The surface that this binder covers is a mostly greasy groove with charged residues at its edges, on a DUF1877 family protein from Paenibacillaceae; the sequence used here may be one domain of a longer protein. The binder is a minibinder of 80 residues. Every contact and every outcome below is a structure prediction model's opinion of the interface, not a laboratory measurement.

Target sequence: MGMIGIYLAVHKEQIEQLAQGELLMEDMALDAFESLDIDKAWQAIHYVLCEDIHNGAPPMGYVVPMLDDQGLEFSEFGSFYLNHEQVIEASIAISAISEAAFRERYSLADLVENAVYPVVSDEDEQEFFDYLYANFVEIGRFYSKAATEGNGIIFYVS
Starting binder sequence: EPEVDEEELEELYEEALEENWSKKRFFLELLRIMWRRLGEKYPDAFRHFEENREARRFYERFMRLYRRYKRRLFGEDDDR

Structure prediction before any mutation:
Amino acid sequence: MGMIGIYLAVHKEQIEQLAQGELLMEDMALDAFESLDIDKAWQAIHYVLCEDIHNGAPPMGYVVPMLDDQGLEFSEFGSFYLNHEQVIEASIAISAISEAAFRERYSLADLVENAVYPVVSDEDEQEFFDYLYANFVEIGRFYSKAATEGNGIIFYVS
Amino acid sequence: EPEVDEEELEELYEEALEENWSKKRFFLELLRIMWRRLGEKYPDAFRHFEENREARRFYERFMRLYRRYKRRLFGEDDDR
Repeated sequence: MGMIGIYLAVHKEQIEQLAQGELLMEDMALDAFESLDIDKAWQAIHYVLCEDIHNGAPPMGYVVPMLDDQGLEFSEFGSFYLNHEQVIEASIAISAISEAAFRERYSLADLVENAVYPVVSDEDEQEFFDYLYANFVEIGRFYSKAATEGNGIIFYVS
Repeated sequence: EPEVDEEELEELYEEALEENWSKKRFFLELLRIMWRRLGEKYPDAFRHFEENREARRFYERFMRLYRRYKRRLFGEDDDR
């Protein structure tokens, strides 16, 4: 069992209710929502996009969202929401990043040097790139669908 | 079993106090320290994740330390 990143697509009115404390995560049937599991790729993708494990400027900081002021009480580490407009902005930004642009940002050496989960020193550079990029593509598909369907997003580590 | 140096953990705790870190920031910094130590002992831990018991049990070890320090830093006894 590793530390797994999970996205949920949640209708924008429910996101607003969660943000205002009118709805609690514990009262939701989470398996009823469309979800994406990006395995252990969450921190490394964030690092590639934002060059930092803590912070990330919008819109790249929305791709693996952990915004301090958008936290919800769920899981030991918290969960984090994006409203519908932030999902639209992120979806547009993700779609503008080609595979080549993602590769230019990618540095296995930097990931190893900064101990970015789940990288270790004996990783194959091409295989780890493929692992991250495949998950990044899936995030883009998930955000695009969420934007089209009027959803915000909840992200958490499980 | 890879072990994080207790002195290193206390230095992290002291920095978190001095800088008034959020729970998220402490989570991410603890993860970095613990994962670095695992990777030093098992430099192929991700590729051989299923064969490496220490990599598979990392979450349990992480959660044990995280809960201990979360209580000290933020005063939370909210495990129900």

The groove is lined by M3, W42, I53, H54, M66, F77 and F80 of the target. Acidic D68, E73 and E76 lie near one side of it, and K40, the M1-G2 terminus and the stretch from Y117 to E123 lie near the other. Helix 2 of the binder supplies most of the contact. Its F27, L28 and L31 pack into the groove, K24 hydrogen-bonds to the backbone of H54 and M66, and W35 packs on Y117, P118 and V120. The loop after helix 2 brings F46 and F49 towards K40 and its surroundings, while helix 3 lays Y59, F62, M63 and Y66 along M1, M3, E76 and F77, with R67 and K70 paired to E76. Each mutant below is compared with the parent sequence, meaning the best design so far, and replaces it only when predicted to be better.

The first mutant combines F27N on helix 2 with F46L in the following loop. The binder with both swaps is predicted to underperform the parent sequence by a wide margin, so the parent stays. F27 packs on M3, W42, F77 and V157 of the target; N27 keeps only F77. L46 touches V120 alone, where F46 reaches K40, P118, E123, F128 and Y131. The whole pose also shifts. A small polar side chain probably suits the greasy groove poorly, though the two swaps are not separated.

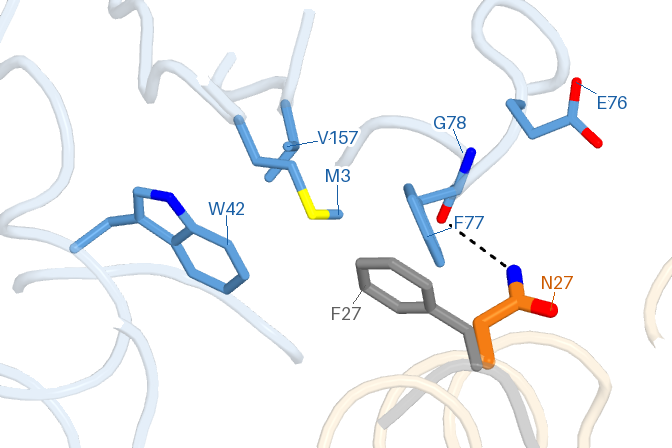
Close-up of F27N, with the old side chain in gray, the new one in orange and target residues including M3, W42, F77 and V157 in blue. Throughout, dashed lines are the polar contacts of just the one model drawn; the description keeps to bonds found in a majority of the models.

Next come Y59M and Y66R, both on helix 3. If the binder undergoes these swaps, its complex with the target is predicted to form less readily, and the parent sequence is kept. M59 still packs on M3 but loses M1. R66 retains the hydrogen bond to the backbone of E76 and adds a salt bridge to that residue, but gives up its packing on F77. The extra charge pair evidently does not rescue the mutant; the loss of aromatic packing may be part of the reason.

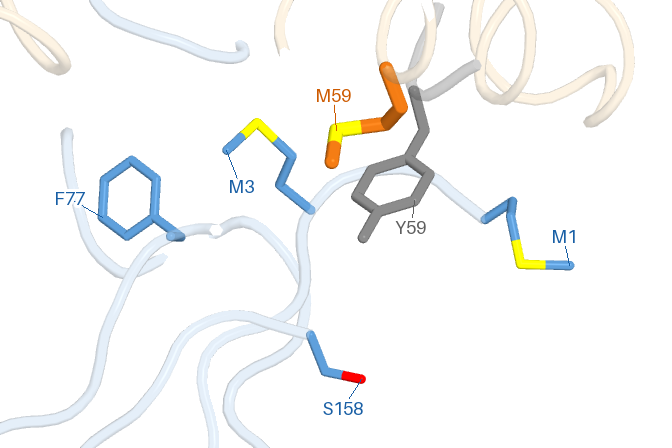
Close-up of Y59M, with target residues M1, M3, F77 and S158.

The next mutant carries D44N, in the loop, and Y66P, on helix 3. Under this variant, interaction with the target is predicted to be strongly disfavoured, and the parent sequence remains. The model no longer settles on a placement for either new residue. D44 has only a marginal contact with V120 and D122 to lose, whereas Y66 bonds to the backbone of E76 and packs on F77. Proline tends to break a helix, so Y66P is the likelier cause, but the pair was not split.

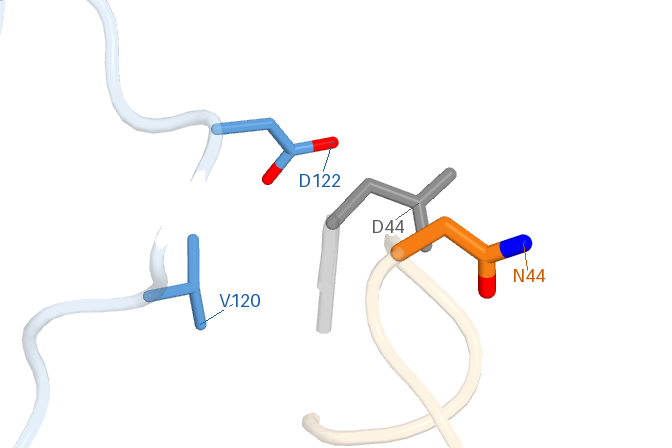
Close-up of D44N, with target residues V120 and D122.

L28M on helix 2 is then paired with Y59L on helix 3. Scoring of this mutant against the target places it, as a prediction, level with the parent sequence, which is not replaced. M28 keeps the contacts of L28 with W42, I53 and H54 and adds M66. L59 holds M1 but drops M3. F27 loses W42 and V157, while K23 gains a salt bridge with E73. Exchanging one greasy side chain for another at position 28 appears to preserve what the groove needs.

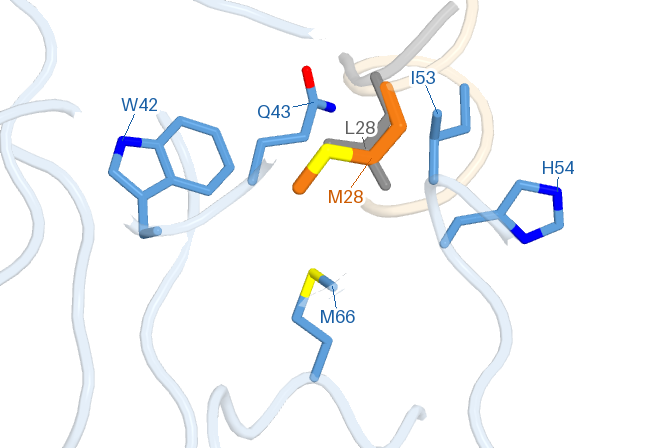
Close-up of L28M, with target residues W42, Q43, I53, H54 and M66.

F46M, in the loop, is tested with D79S near the end of the chain. With both in place, the binder is predicted to underperform the parent sequence, which is retained. M46 packs only on V120, having lost the broad contact that F46 makes around K40, P118 and E123. Residue 79 has no steady target contact before or after. Elsewhere, E29 lets go of H54 while R25 picks up a hydrogen bond to it. The smaller contact at position 46 is a possible reason, but not a proven one.

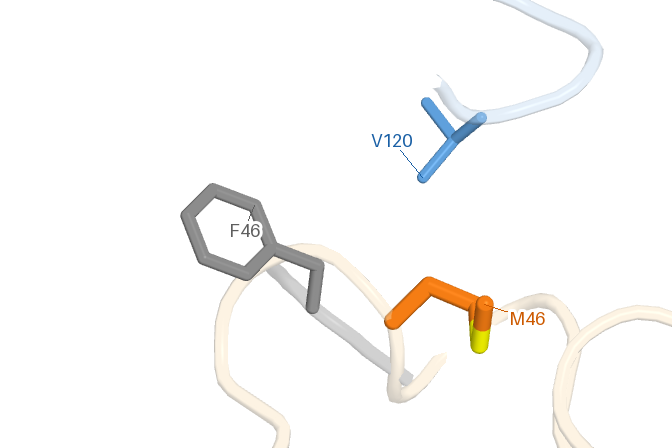
Close-up of F46M, with the old binder laid onto the new pose and target residue V120 drawn.

The same loop position is changed again in F46Q, this time together with E50D. Outcome of the pair: a predicted stabilization of the complex with the target, and both swaps are carried forward. Q46 packs only on V120, just as M46 does, so that contact alone cannot explain the result. The new feature is at position 50, where E50 had no steady target contact and D50 forms a salt bridge with K40. This pairing of opposite charges may help, although the contribution of each swap remains unknown.

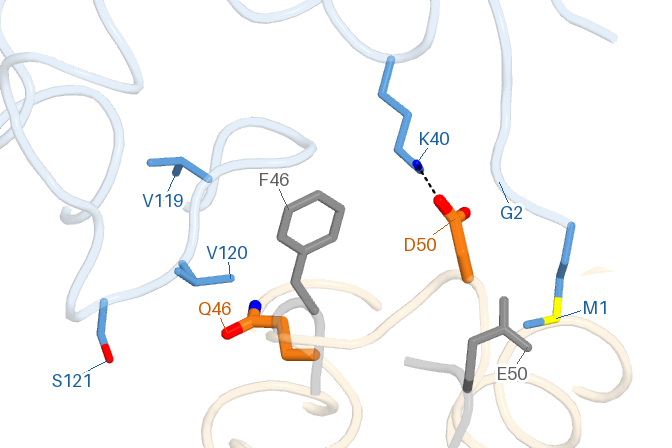
Close-up of F46Q and E50D, with the old binder laid onto the new pose and target residues including K40 and V120 drawn.

From this new parent sequence, K41A at the end of helix 2 is combined with K70R on helix 3. The binder with these swaps is predicted to match the parent, which stays in place. Residue 41 has no steady target contact in either form. K70 hydrogen-bonds to the backbone of E76, and R70 does the same while adding a salt bridge to E76. Both side chains are positively charged, which plausibly explains why the acidic residue accepts either.

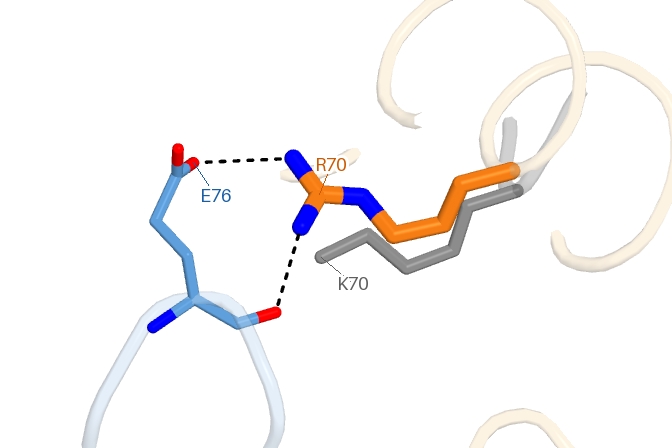
Close-up of K70R, with target residue E76.

Two loop swaps follow, Q46R and F49Y. If the binder undergoes both, its complex with the target is predicted to form less readily, and the parent sequence is kept. R46 still packs on V120. F49 packs on G2, whereas Y49 moves to Y117, packing on it and hydrogen-bonding to it. R25 loses its hydrogen bond to H54, and R32 its packing on N114. The local contacts look no poorer than before, so they do not explain the drop.

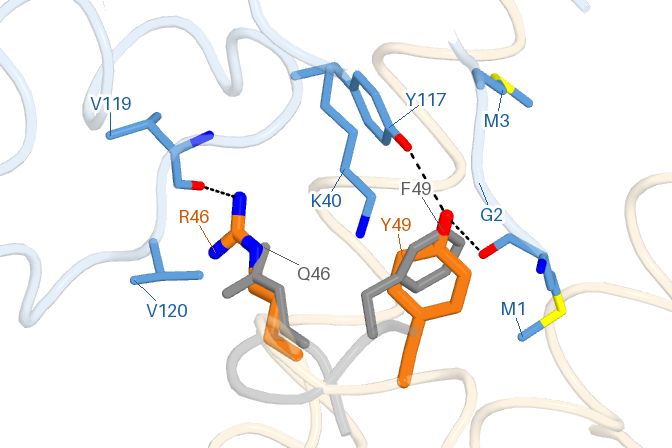
Close-up of Q46R and F49Y, with target residues including G2, Y117 and V120.

L30F, on helix 2, is introduced along with D50E, which restores the starting residue at position 50. Under this variant, interaction with the target is predicted to be favoured, and both swaps are carried forward. Residue 30 has no steady target contact before or after, so any effect of L30F would have to be indirect. E50 keeps the salt bridge with K40, and now also packs on M1 and hydrogen-bonds to the backbone of M1 and G2. Glutamate is longer than aspartate, which may help it reach both.

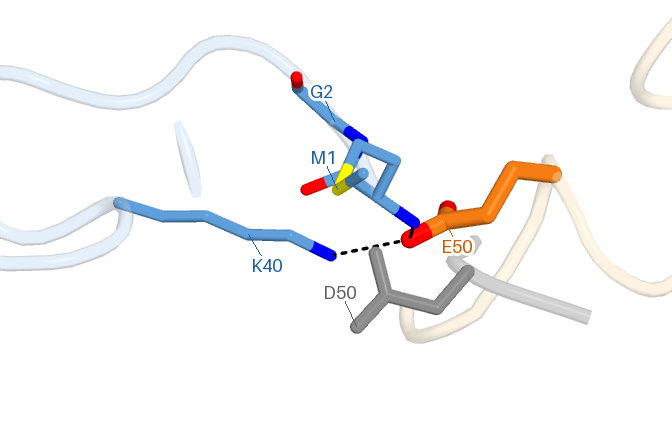
Close-up of D50E, with target residues M1, G2 and K40.

L28S on helix 2 and D77A near the end of the chain come next. Scoring of this mutant against the target places it, by prediction, below the parent sequence, which remains. L28 packs on W42, I53, H54 and M66; S28 keeps I53 and H54, hydrogen-bonds to the backbone of I53, and loses W42 and M66. D77 sits near the like charge of E73, and A77 removes that clash without making a contact. The likelier weakness is serine, too small and polar to fill the space left by leucine.

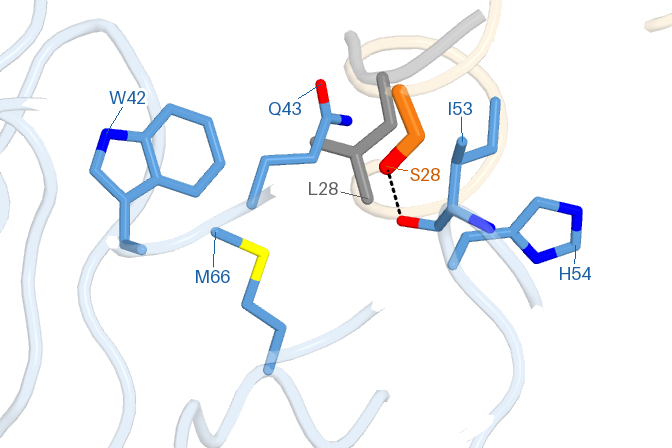
Close-up of L28S, with target residues W42, Q43, I53, H54 and M66.

L31E, one helical turn further along, is paired with F49L in the loop. With both in place, the binder is predicted to underperform the parent sequence by a wide margin, so the parent stays. E31 still packs on M3 and Y117 and gains a hydrogen bond to Q43, but loses W42. L49 packs on M1 instead of G2. A charged side chain is probably costly in a greasy setting, even with a new hydrogen bond, though F49L may contribute.

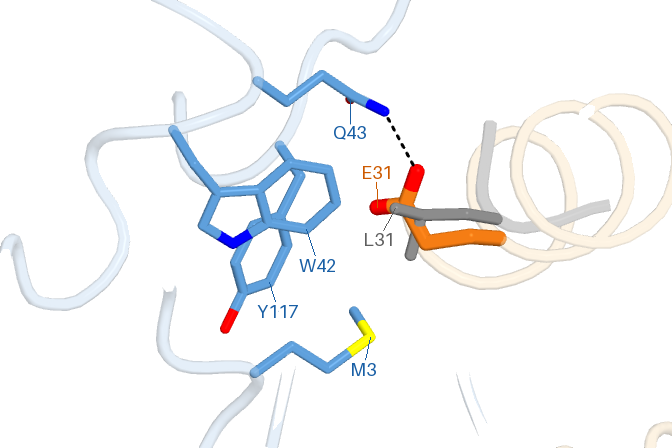
Close-up of L31E, with target residues M3, W42, Q43 and Y117.

K23A, at the start of helix 2, is combined with R67I on helix 3. Outcome of the pair: a complex with the target that is predicted to be unchanged, and no replacement of the parent sequence. K23 makes only a marginal contact with E73, which A23 gives up. I67 still packs on E76 but loses the salt bridge of R67. Meanwhile K70 gains a salt bridge with E76, and Y66 a hydrogen bond to its backbone. These neighbours may cover for the lost charge.

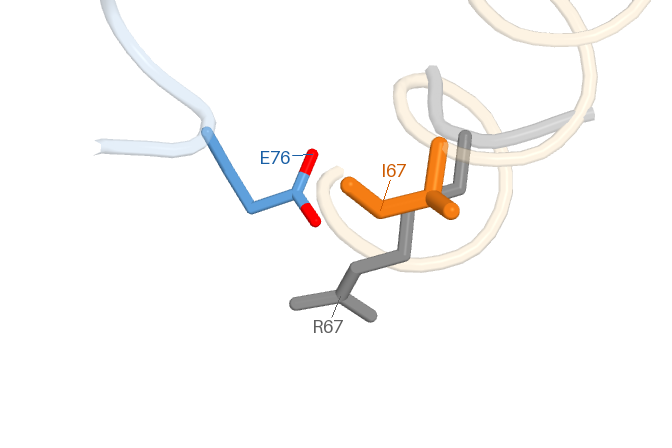
Close-up of R67I, with target residue E76.

The next mutant has K24H on helix 2 and K70I on helix 3. The binder carrying them is predicted to underperform the parent sequence, which is retained. K24 hydrogen-bonds to the backbone of H54 and M66; H24 still packs on M66 and F80 but bonds to the backbone of F77 instead. I70 has no steady target contact, where K70 bonds to the backbone of E76. Isoleucine cannot make a polar contact through its side chain, but the share of each swap in the loss is open.

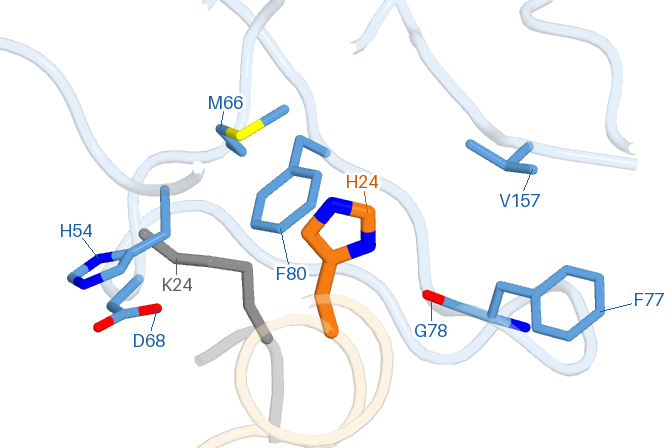
Close-up of K24H, with target residues including H54, M66, F77 and F80.

F27Y on helix 2 is joined by M63F on helix 3. If the binder undergoes these swaps, its complex with the target is predicted to form less readily, and the parent sequence is kept. F27 packs on M3, W42, M66 and F77, while Y27 packs on F77 and E76 only. F63 holds M3 but loses F77, and Y66 also comes away from F77. The added hydroxyl of tyrosine may be unwelcome deep among greasy residues, though M63F could share the blame.

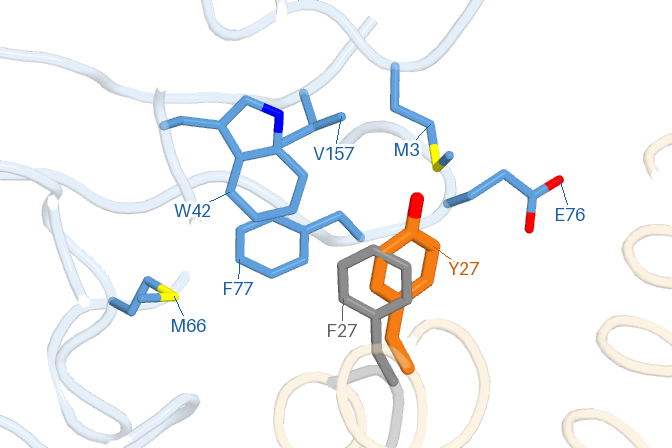
Close-up of F27Y, with target residues including M3, W42, M66, E76 and F77.

F49H, in the loop, is tested with D77R near the end of the chain. Under this variant, interaction with the target is predicted to be unaffected, and the parent sequence stays. H49 gives up the packing of F49 on G2 and makes no steady contact of its own. R77 likewise touches nothing steadily, although it removes the like charge near E73. The contact with G2 was small, which may be why its loss shows no net cost.

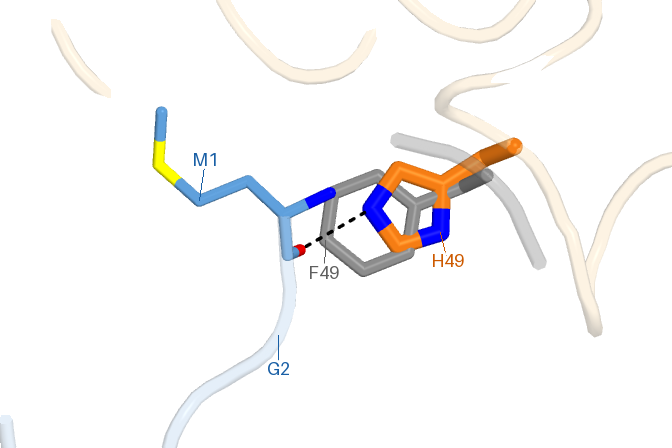
Close-up of F49H, with target residues M1 and G2.

Helix 2 then takes two swaps, K24Q and R32K. Scoring of the mutant against the target places it, again by prediction, below the parent sequence, which is not replaced. Q24 packs on F80 but loses M66 and the hydrogen bonds to the backbone of H54 and M66. K32 packs on N114 only, where R32 also covers I53 and A115. Glutamine is shorter than lysine, which may cost it those backbone partners; the smaller contact at position 32 could matter too.

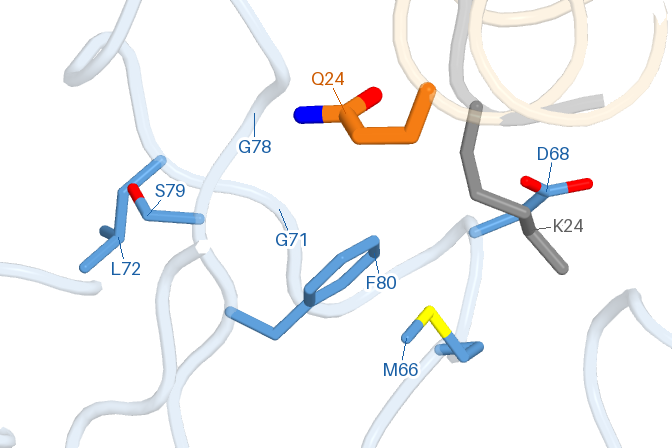
Close-up of K24Q, with target residues including M66, D68 and F80.

N20G, in the loop before helix 2, accompanies K23P at the start of that helix. The binder with both in place is predicted to match the parent sequence, which therefore remains. Residue 20 has no steady target contact in either form, and K23 has only its marginal touch on E73 to lose. Proline is usually better tolerated in the first turn of a helix than in its middle, which fits this result.

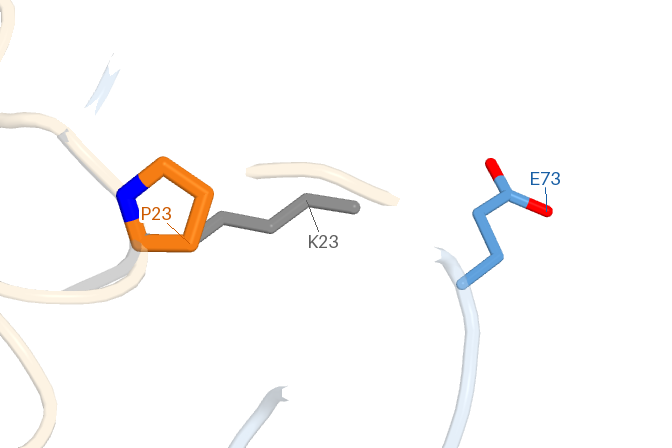
Close-up of K23P, with target residue E73.

R47I and E50K, both in the loop, make up another mutant. Outcome of the pair: a predicted destabilization of the complex with the target, leaving the parent sequence as it was. R47 packs on V120 and forms a salt bridge with E123; I47 packs on K40 instead. K50 still packs on M1, but the hydrogen bonds to the backbone of M1 and G2 are gone, as is the salt bridge with K40. Losing two charge pairs, and placing a positive charge near K40, probably hurts.

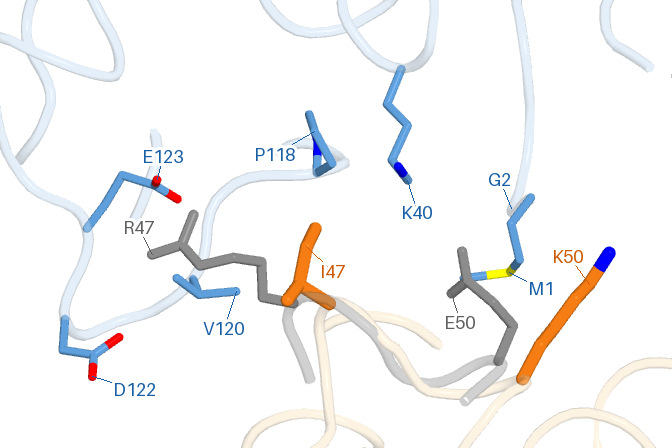
Close-up of R47I and E50K, with target residues including M1, G2, K40, V120 and E123.

The best design overall is the parent sequence that stands after L30F and D50E. It is predicted to be better than the starting binder and differs from it at two positions, L30F and F46Q, since position 50 is glutamate again.

Final binder sequence: EPEVDEEELEELYEEALEENWSKKRFFLEFLRIMWRRLGEKYPDAQRHFEENREARRFYERFMRLYRRYKRRLFGEDDDR

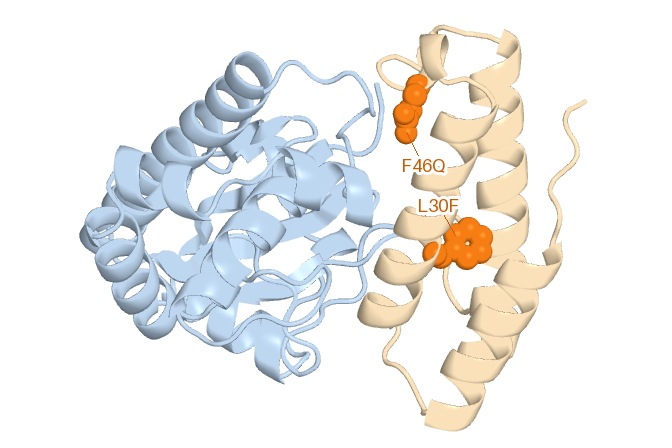
The whole final complex, with the target in pale blue, the binder in pale orange and the side chains that differ from the start as orange spheres.

Taken together, the predictions favor a binder that fills the target's groove with greasy side chains from helix 2. Phenylalanine at position 27 packs on M3, W42, M66 and F77, and both the asparagine and tyrosine mutants fall behind. Position 28 wants a greasy side chain against W42, I53, H54 and M66: methionine is tolerated, while the serine mutant is worse. Position 31 favors leucine facing M3, W42 and Y117, and the glutamate mutant does much worse. All of these swaps were tested in pairs, so each lesson is a likelihood rather than an isolated effect.

Around the groove, the predictions favor polar and charged side chains matched to their partners. Lysine at position 24 reaches the backbone of H54 and M66, and neither the histidine nor the glutamine mutant keeps up. An acidic residue at position 50 pairs with K40, and glutamate also reaches M1 and G2; the mutant with lysine there, which also lost R47, is worse. Near E76, positive charge on helix 3 seems useful but shared, since K70R and R67I each sit in mutants that hold level, while K70I sits in one that does not. At position 46, glutamine appears in the improved design, and the leucine, methionine and arginine mutants all fall short, yet all four residues touch V120, so the contacts do not say why.

Some positions look forgiving: 20, 23 and 41 accept change without a predicted loss, and position 49 accepts histidine. What the predictions advise against is polar or charged side chains in the groove, a positive charge facing K40, and, probably, proline within helix 3 at position 66. W35 and R25 also make substantial contacts, with Y117 to V119 and with H54 respectively, but neither was varied, so their importance remains an inference from the modelled interface.